Antibody variants against a Csx3 protein

How does an antibody grip a site made largely of loops, where charged groups, aromatic rings and exposed backbone each call for a different partner? That is the problem posed by our target, a CRISPR-associated protein of the Csx3 family.

Target sequence: MKEDVLFELEEKEKYTILSFRMEKNLVPSALYNLSPPNVNTRKGLILNGRGPIWLYAFLVHFYHPTPFLAVYDPRVGAVVIASHVPEFRPGDVLDIYLGEG

Starting antibody Fv: VH: EVQLVQSGAEVKKPGSSVKVSCKASGGSSSNYAVSWVRQAPGQGLEWMGVIITSYGVANYAQKFQGRVTITADESTSTAYMELSSLRSEDTAVYYCARIPGEGLSILALAYWGQGTLVTVSS VL: NFMLTQPHSVSESPGKTVTISCTRSSGDIGRMSVQWYQQRPGSAPTTVIYDNNKRPSGVPDRFSGSIDSSSNSASLTISGLKTEDEADYYCQSRDSSELIGVFGGGTKLTVL

Backbone model:
């Protein structure tokens, strides 16, 4: 079967970047068999990709066990969505540029 | 390495507009941001705005909101800054500057253009 | 928005060390990167420090940058001062939420 969502991991010293893209429009039933990659759960995670709102919601929920979770917005930086560590709270911005993704 | 070459000096009358160009050469084909900074005679540096070239989206300092327009043409690797309703206080050297690459702060300026003197006089 | 406050001027003798401060009025200095620019009279600015403490190629290691969270400030330190270091120095950072840059007022360094 062809992969509906293509994932790429880039592990950095203090966090991991999970990039994703889709070659075709994604339908909700793609979630039935979606298997996002394992990540280093000792590091925060940054989601970087283009996708439907419900895919983002799924990935945010799936990666909830990470120390902090951020979503990359090229107009702002990486926006923290959830955090289990005192260094970050939802709404904090990581000042980085990851390009278009 | 990246080189930024700006358009030449201009003399403008109050109430008119000026459009300064900034052409990049060399470097990566990665997406980047271009900032515009000005400096009035004897004064400090003043940040005007930024464009993220791949999105064509610009953000401006509040002082210039409504008078400045920053655009980019990726096919020619050229960014533009247009300032309208010029006043004598807009007499300054205008610089473009950009980040060295991805993975850094989007406003970490490493490459600077040579500057463009814009003189606003009656 | 916020302000970055620098001393108006500093001076020191050749061979000595100078530190130029940059204090952020609101928001945590450590959350947004700080850049330092050097501008000699009649010239375009050049970058001496980016991303708090990194040097571009060609900038001597006697230039260093640091962050002090307790005073909410950044510092540019120049050791082994040379007469060619006489210039204006600007710090720069960004807003905590919006993509808006801010320069400090600048510091004139005189090397006596």
């Amino acid at each position: 079967m062809k992969e509906d969502v293509l994932f790429e991991l880039e592990e950095k010293e203090k966090y991991t970047i999970l990039s994703f893209r889709m070659e075709k429009n994604l339908v909700p039933s793609a979630l039935y068999n979606l298997s996002p990659p394992n990540v280093n759960t000792r590091k925060g995670l940054i989601l970087n990709g283009r996708g439907p709102i419900w895919l983002y919601a799924f990935l945010v929920h799936f990666y909830h066990p990470t120390p902090f979770l951020a979503v990359y917005d090229p107009r702002v930086g990486a926006v923290v969505i959830a955090s289990h560590v005192p260094e970050f709270r939802p709404g904090d911005v990581l000042d980085i540029y990851l390009g278009e993704g | 390495e990246v080189q930024l070459v700006q358009s030449g000096a201009e003399v403008k009358k109050p109430g008119s507009s000026v459009k300064v160009s900034c052409k990049a050469s060399g470097g990566s084909s990665s997406n980047y941001a271009v900032s515009w900074v000005r400096q009035a005679p004897g004064q400090g540096l003043e940040w005007m705005g930024v464009i993220i070239t791949s999105y064509g989206v610009a953000n401006y300092a509040q002082k210039f909101q409504g008078r400045v327009t920053i655009t980019a043409d990726e096919s020619t690797s050229t960014a533009y800054m247009e300032l309208s309703s010029l006043r004598s206080e807009d007499t300054a050297v205008y610089y473009c500057a950009r980040i060295p690459g991805e993975g850094l702060s989007i406003l970490a300026l490493a490459y600077w253009g040579q500057g463009t003197l814009v003189t606003v006089s009656s | 928005n916020f302000m970055l406050t620098q001393p108006h001027s500093v001076s020191e003798s050749p061979g000595k060390t100078v530190t130029i401060s940059c204090t952020r009025s609101s928001g945590d200095i450590g959350r947004m990167s700080v850049q330092w620019y050097q501008q000699r009279p009649g010239s375009a600015p050049t970058t001496v420090i980016y991303d708090n403490n990194k040097r571009p190629s060609g900038v001597p290691d006697r230039f260093s940058g640091s962050i002090d969270s307790s005073s909410n400030s950044a510092s540019l330190t120049i050791s082994g001062l040379k007469t060619e270091d006489e210039a204006d120095y600007y710090c720069q950072s960004r807003d905590s939420s919006e993509l808006i840059g801010v320069f400090g007022g600048g510091t004139k360094l005189t090397v006596l």

None of these antibodies has been made or tested; all structures and binding effects are computed. Residues are numbered sequentially along each chain, and each design is compared with the best so far, the working design.

We begin with heavy-chain Y32V, at a tyrosine whose backbone hydrogen-bonds to target Y97. Predicted affinity is about the same, so the starting design stays. Valine only grazes Y97, suggesting that the original contact contributes little here.

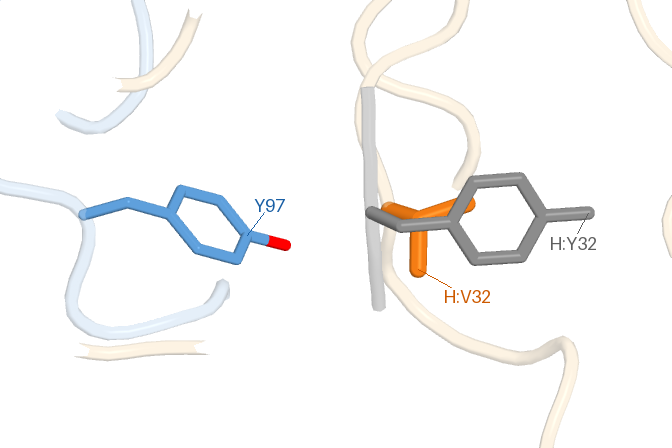
Heavy-chain Y32V beside target Y97, with the old side chain gray, the new one orange and the target blue. Each close-up shows one of several predicted models, with close polar atoms joined by dashes; some don't hold up in repeat predictions, and the text doesn't count them.

Next comes heavy-chain N31V + light-chain R31M. The asparagine brushes target Y97, G99 and E100, while the arginine bonds to the backbone of target E87 and rests against F88. The pair is computed to be unfavorable. No reliable binding geometry emerges, and we cannot assign the loss to either replacement.

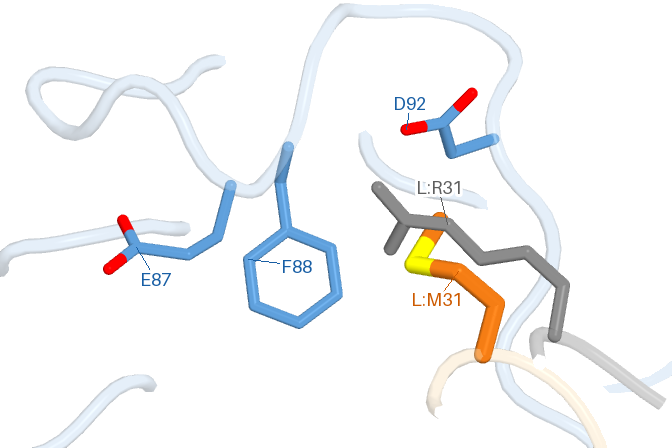
Light-chain R31M with target E87, F88 and D92.

Heavy-chain Y55R replaces a ring that lies against target P74. Predicted binding hardly moves, and we keep tyrosine. Arginine retains the P74 contact and forms a salt bridge with target E100, but also approaches target R50. Attraction and repulsion may roughly cancel.

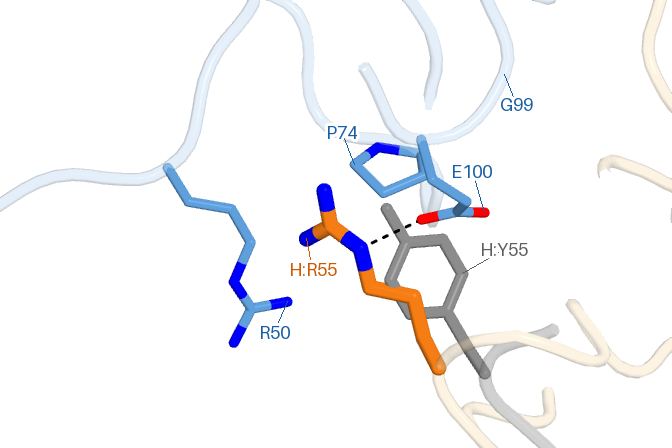
Heavy-chain Y55R with target R50, P74, G99 and E100.

In heavy-chain Y32Q + I106L, both original residues meet target Y97, the tyrosine through its backbone and the isoleucine by packing. There is no clear predicted gain or loss, and neither replacement is retained. Both new residues sit against Y97, which may preserve comparable support.

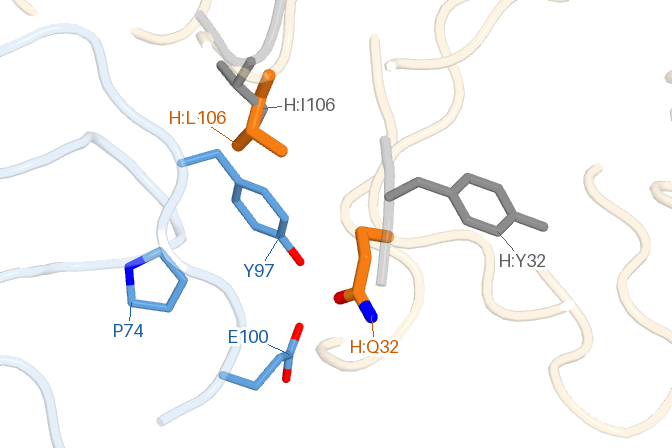
Heavy-chain Y32Q + I106L with target P74, Y97 and E100.

Now consider heavy-chain G103L, in CDR-H3, where glycine shares a backbone-to-backbone hydrogen bond with target Y97. Predicted affinity falls sharply. The variant cannot be placed with confidence, but a plausible explanation is that the bond needs a close approach or a backbone shape that leucine makes difficult.

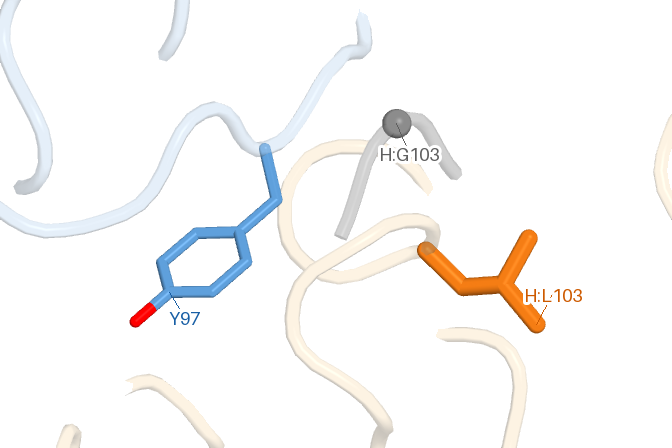
Heavy-chain G103L, laid onto the working design's pose, beside target Y97.

Heavy-chain Y55F removes the hydroxyl from the ring touching target P74. This is predicted to diminish binding. The new contacts are uncertain, though the tolerance for both tyrosine and arginine suggests that a polar tip matters here.

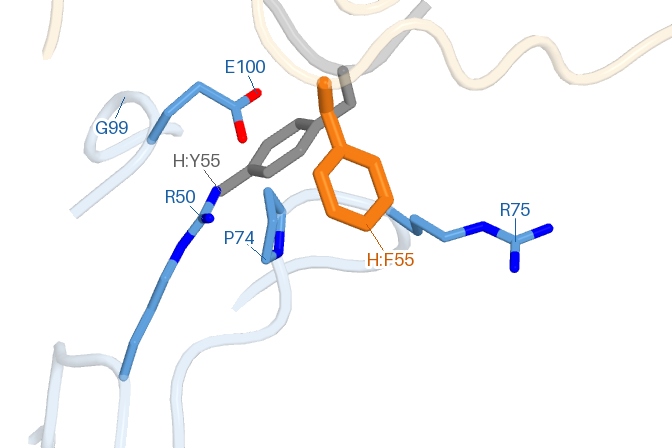
Heavy-chain Y55F with target R50, P74, R75 and E100.

With light-chain M32Y, we change a methionine nestled against target V93 and D95. The result is a large predicted loss, with no dependable model of the complex. Perhaps a flexible side chain fits where a broad, rigid ring cannot.

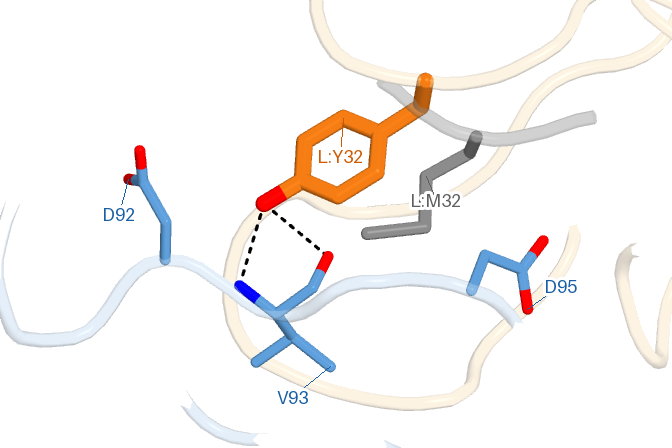
Light-chain M32Y with target D92, V93 and D95.

Still on the starting design, heavy-chain I52D replaces a CDR-H2 isoleucine that scarcely reaches target P74 and R75. Predicted affinity rises greatly, and this becomes the working design. Aspartate touches target Y97 and hydrogen-bonds to it. Nearby, heavy-chain S54 gains contact with target G99 and a bond to the E100 backbone, while heavy-chain Y55 bonds to target N48. Exchanging an underused hydrophobic group for a short hydrogen-bond acceptor seems to seat the whole loop better.

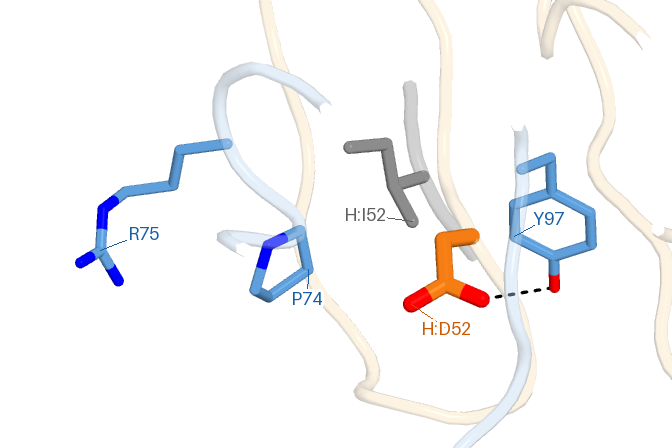
Heavy-chain I52D with target P74, R75 and Y97.

Heavy-chain I99N + L104G alters an isoleucine that leans on target Y97 and a leucine whose backbone pairs with that of Y97. Together they are predicted to stabilize the complex, and both are carried forward. Asparagine only skims Y97, and glycine keeps the backbone bond. Heavy-chain A33 now meets Y97, heavy-chain N59 bonds to the target R75 backbone, and the backbone of heavy-chain I106 bonds to target D95. In exchange, heavy-chain S105 and light-chain S33 lose bonds to D95, and light-chain R31 loses its bond to target E87. Reduced bulk may let the loops resettle, but neither replacement can be credited alone.

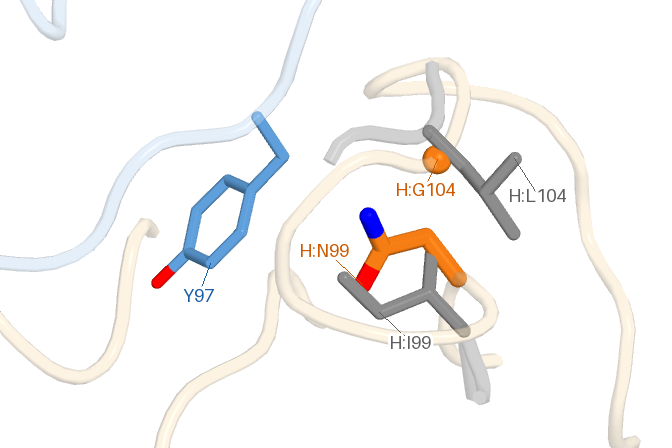
Heavy-chain I99N + L104G around target Y97.

What about heavy-chain S54E? The serine touches target G99 and bonds to the E100 backbone. This replacement is computed to be strongly unfavorable. Glutamate lies against E100, bringing two negative charges together, and heavy-chain Y55 loses contacts with target R50 and Y72. Repulsion, perhaps compounded by extra length, is the likely cause.

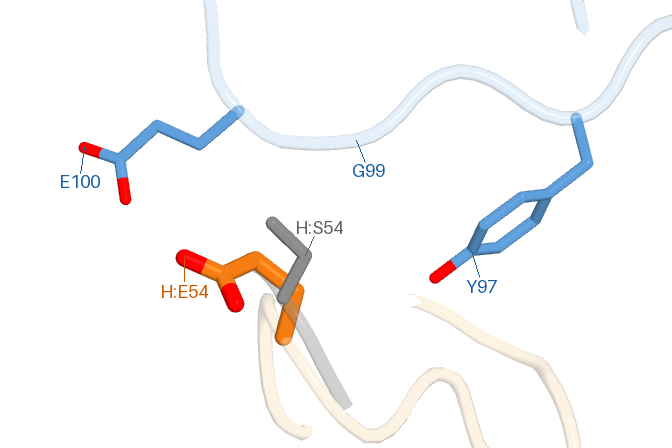
Heavy-chain S54E with target Y97, G99 and E100.

Heavy-chain Y32I + V57Q changes the tyrosine whose backbone bonds to target Y97, along with a valine resting on target P74 and R75. Predicted affinity falls steeply, and the pair is set aside. Without a trustworthy bound structure, the contacts offer no explanation, and either replacement or both could be responsible.

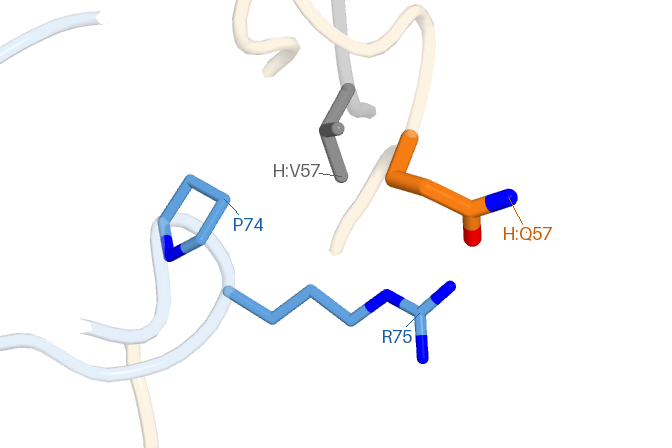
Heavy-chain V57Q with target P74 and R75.

We return to heavy-chain Y55R. In the current working design, tyrosine hydrogen-bonds to target N48 and the G49 backbone, bonds through its own backbone to R50, and touches R50, Y72, P74 and E100. The replacement is predicted to boost binding, and we keep it. Arginine holds on to N48, Y72, P74 and E100 and adds a bond to the target L98 backbone. Heavy-chain S54 gains a bond to target Y97, and heavy-chain E102 shifts from Y97 to L98. Why was the same replacement neutral earlier? The intervening changes may let arginine reach a backbone partner while avoiding the positive charge of R50.

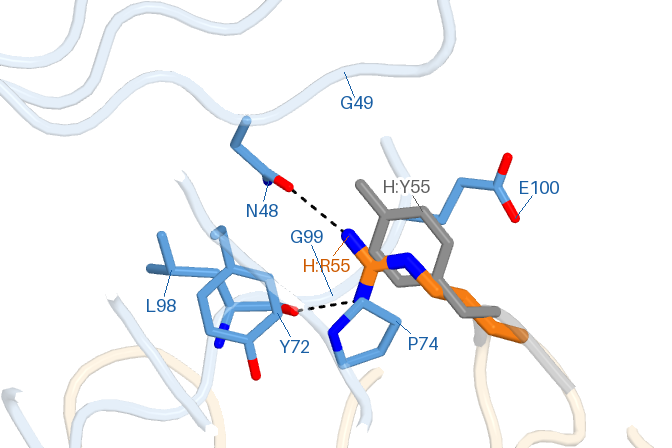
Heavy-chain Y55R with target N48, Y72, P74, L98 and E100.

Heavy-chain N99Y puts a ring where asparagine makes only glancing contact with target Y97. It is predicted to destabilize the complex severely. Tyrosine does press against Y97, and heavy-chain S105 and light-chain S33 regain bonds to target D95. However, heavy-chain A33 loses Y97, and heavy-chain S54 loses both Y97 and target G99. The added bulk apparently displaces more valuable contacts.

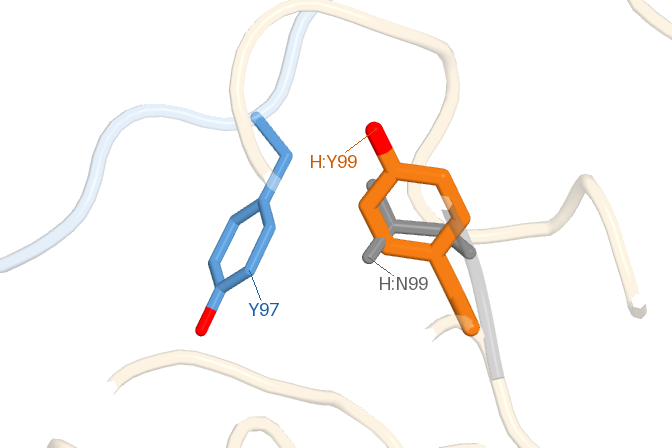
Heavy-chain N99Y beside target Y97.

Heavy-chain D52N swaps the acid that touches and bonds to target Y97 for its amide. We see a predicted loss, so aspartate stays. Asparagine keeps those contacts and even bonds to the target L98 backbone, but heavy-chain S54 loses its Y97 bond, and both it and heavy-chain N31 part from target G99. The carboxylate may organize its neighbors better.

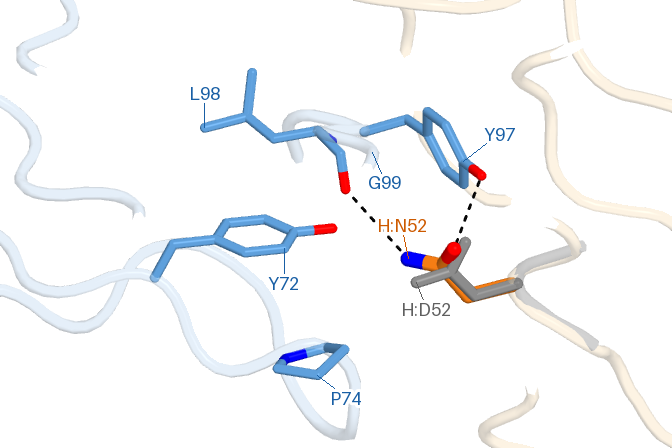
Heavy-chain D52N with target Y72, P74, Y97, L98 and G99.

Heavy-chain V57W enlarges a residue lying against target R75. Predicted affinity falls, and valine is retained. Tryptophan still meets R75, and heavy-chain E102 and S105 gain contacts. Yet heavy-chain A33, S54 and R55 lose their respective contacts with target Y97, G99 and N48, suggesting that the large ring shifts the antibody out of its better fit.

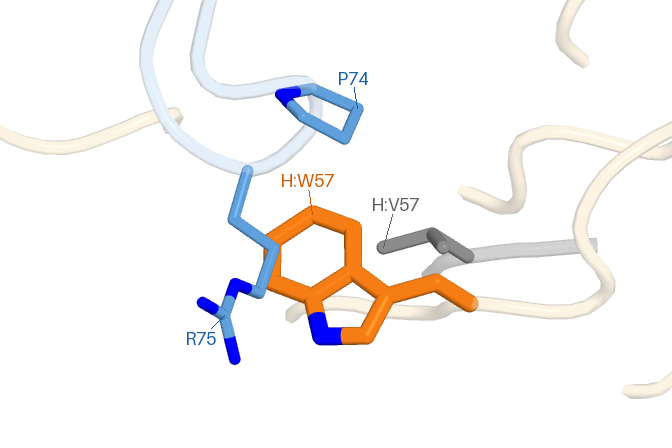
Heavy-chain V57W with target P74 and R75.

The best design overall therefore carries heavy-chain I52D + Y55R + I99N + L104G, a large predicted gain over the start.

Its sequences: VH: EVQLVQSGAEVKKPGSSVKVSCKASGGSSSNYAVSWVRQAPGQGLEWMGVIDTSRGVANYAQKFQGRVTITADESTSTAYMELSSLRSEDTAVYYCARNPGEGGSILALAYWGQGTLVTVSS VL: NFMLTQPHSVSESPGKTVTISCTRSSGDIGRMSVQWYQQRPGSAPTTVIYDNNKRPSGVPDRFSGSIDSSSNSASLTISGLKTEDEADYYCQSRDSSELIGVFGGGTKLTVL

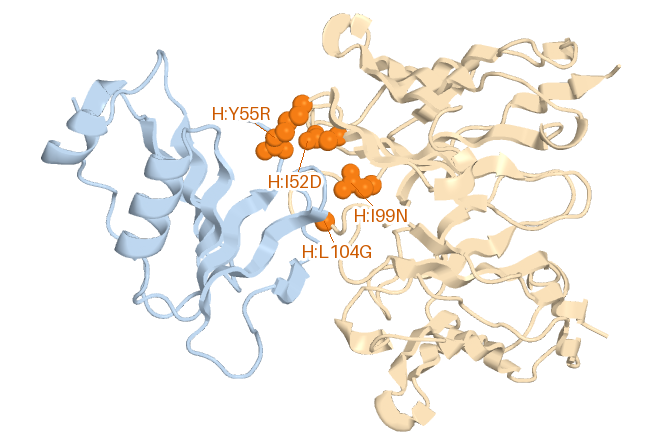
The final complex, with the target pale blue, the antibody pale orange and side chains that differ from the start as orange spheres.

So what do the predictions favor? They favor an antibody that surrounds target Y97, using backbone bonds from heavy-chain Y32, G103 and G104, packing from heavy-chain A33 and I106, and hydrogen bonds from heavy-chain D52 and S54. Alongside, light-chain R94 and R31 form salt bridges with target D95 and D92, respectively, and flexible light-chain M32 covers target V93.

On the heavy chain, the preferred choices are a short acid at 52, a small polar residue at 54, a long hydrogen-bond donor at 55 once its surroundings suit it, a compact valine at 57 and glycine at 103, with asparagine at 99 and glycine at 104 supported as a pair. The predictions argue against a negative charge beside target E100, and against large rings at heavy-chain 57 and 99 or light-chain 32. At this site, weigh each new contact against what its neighbors give up.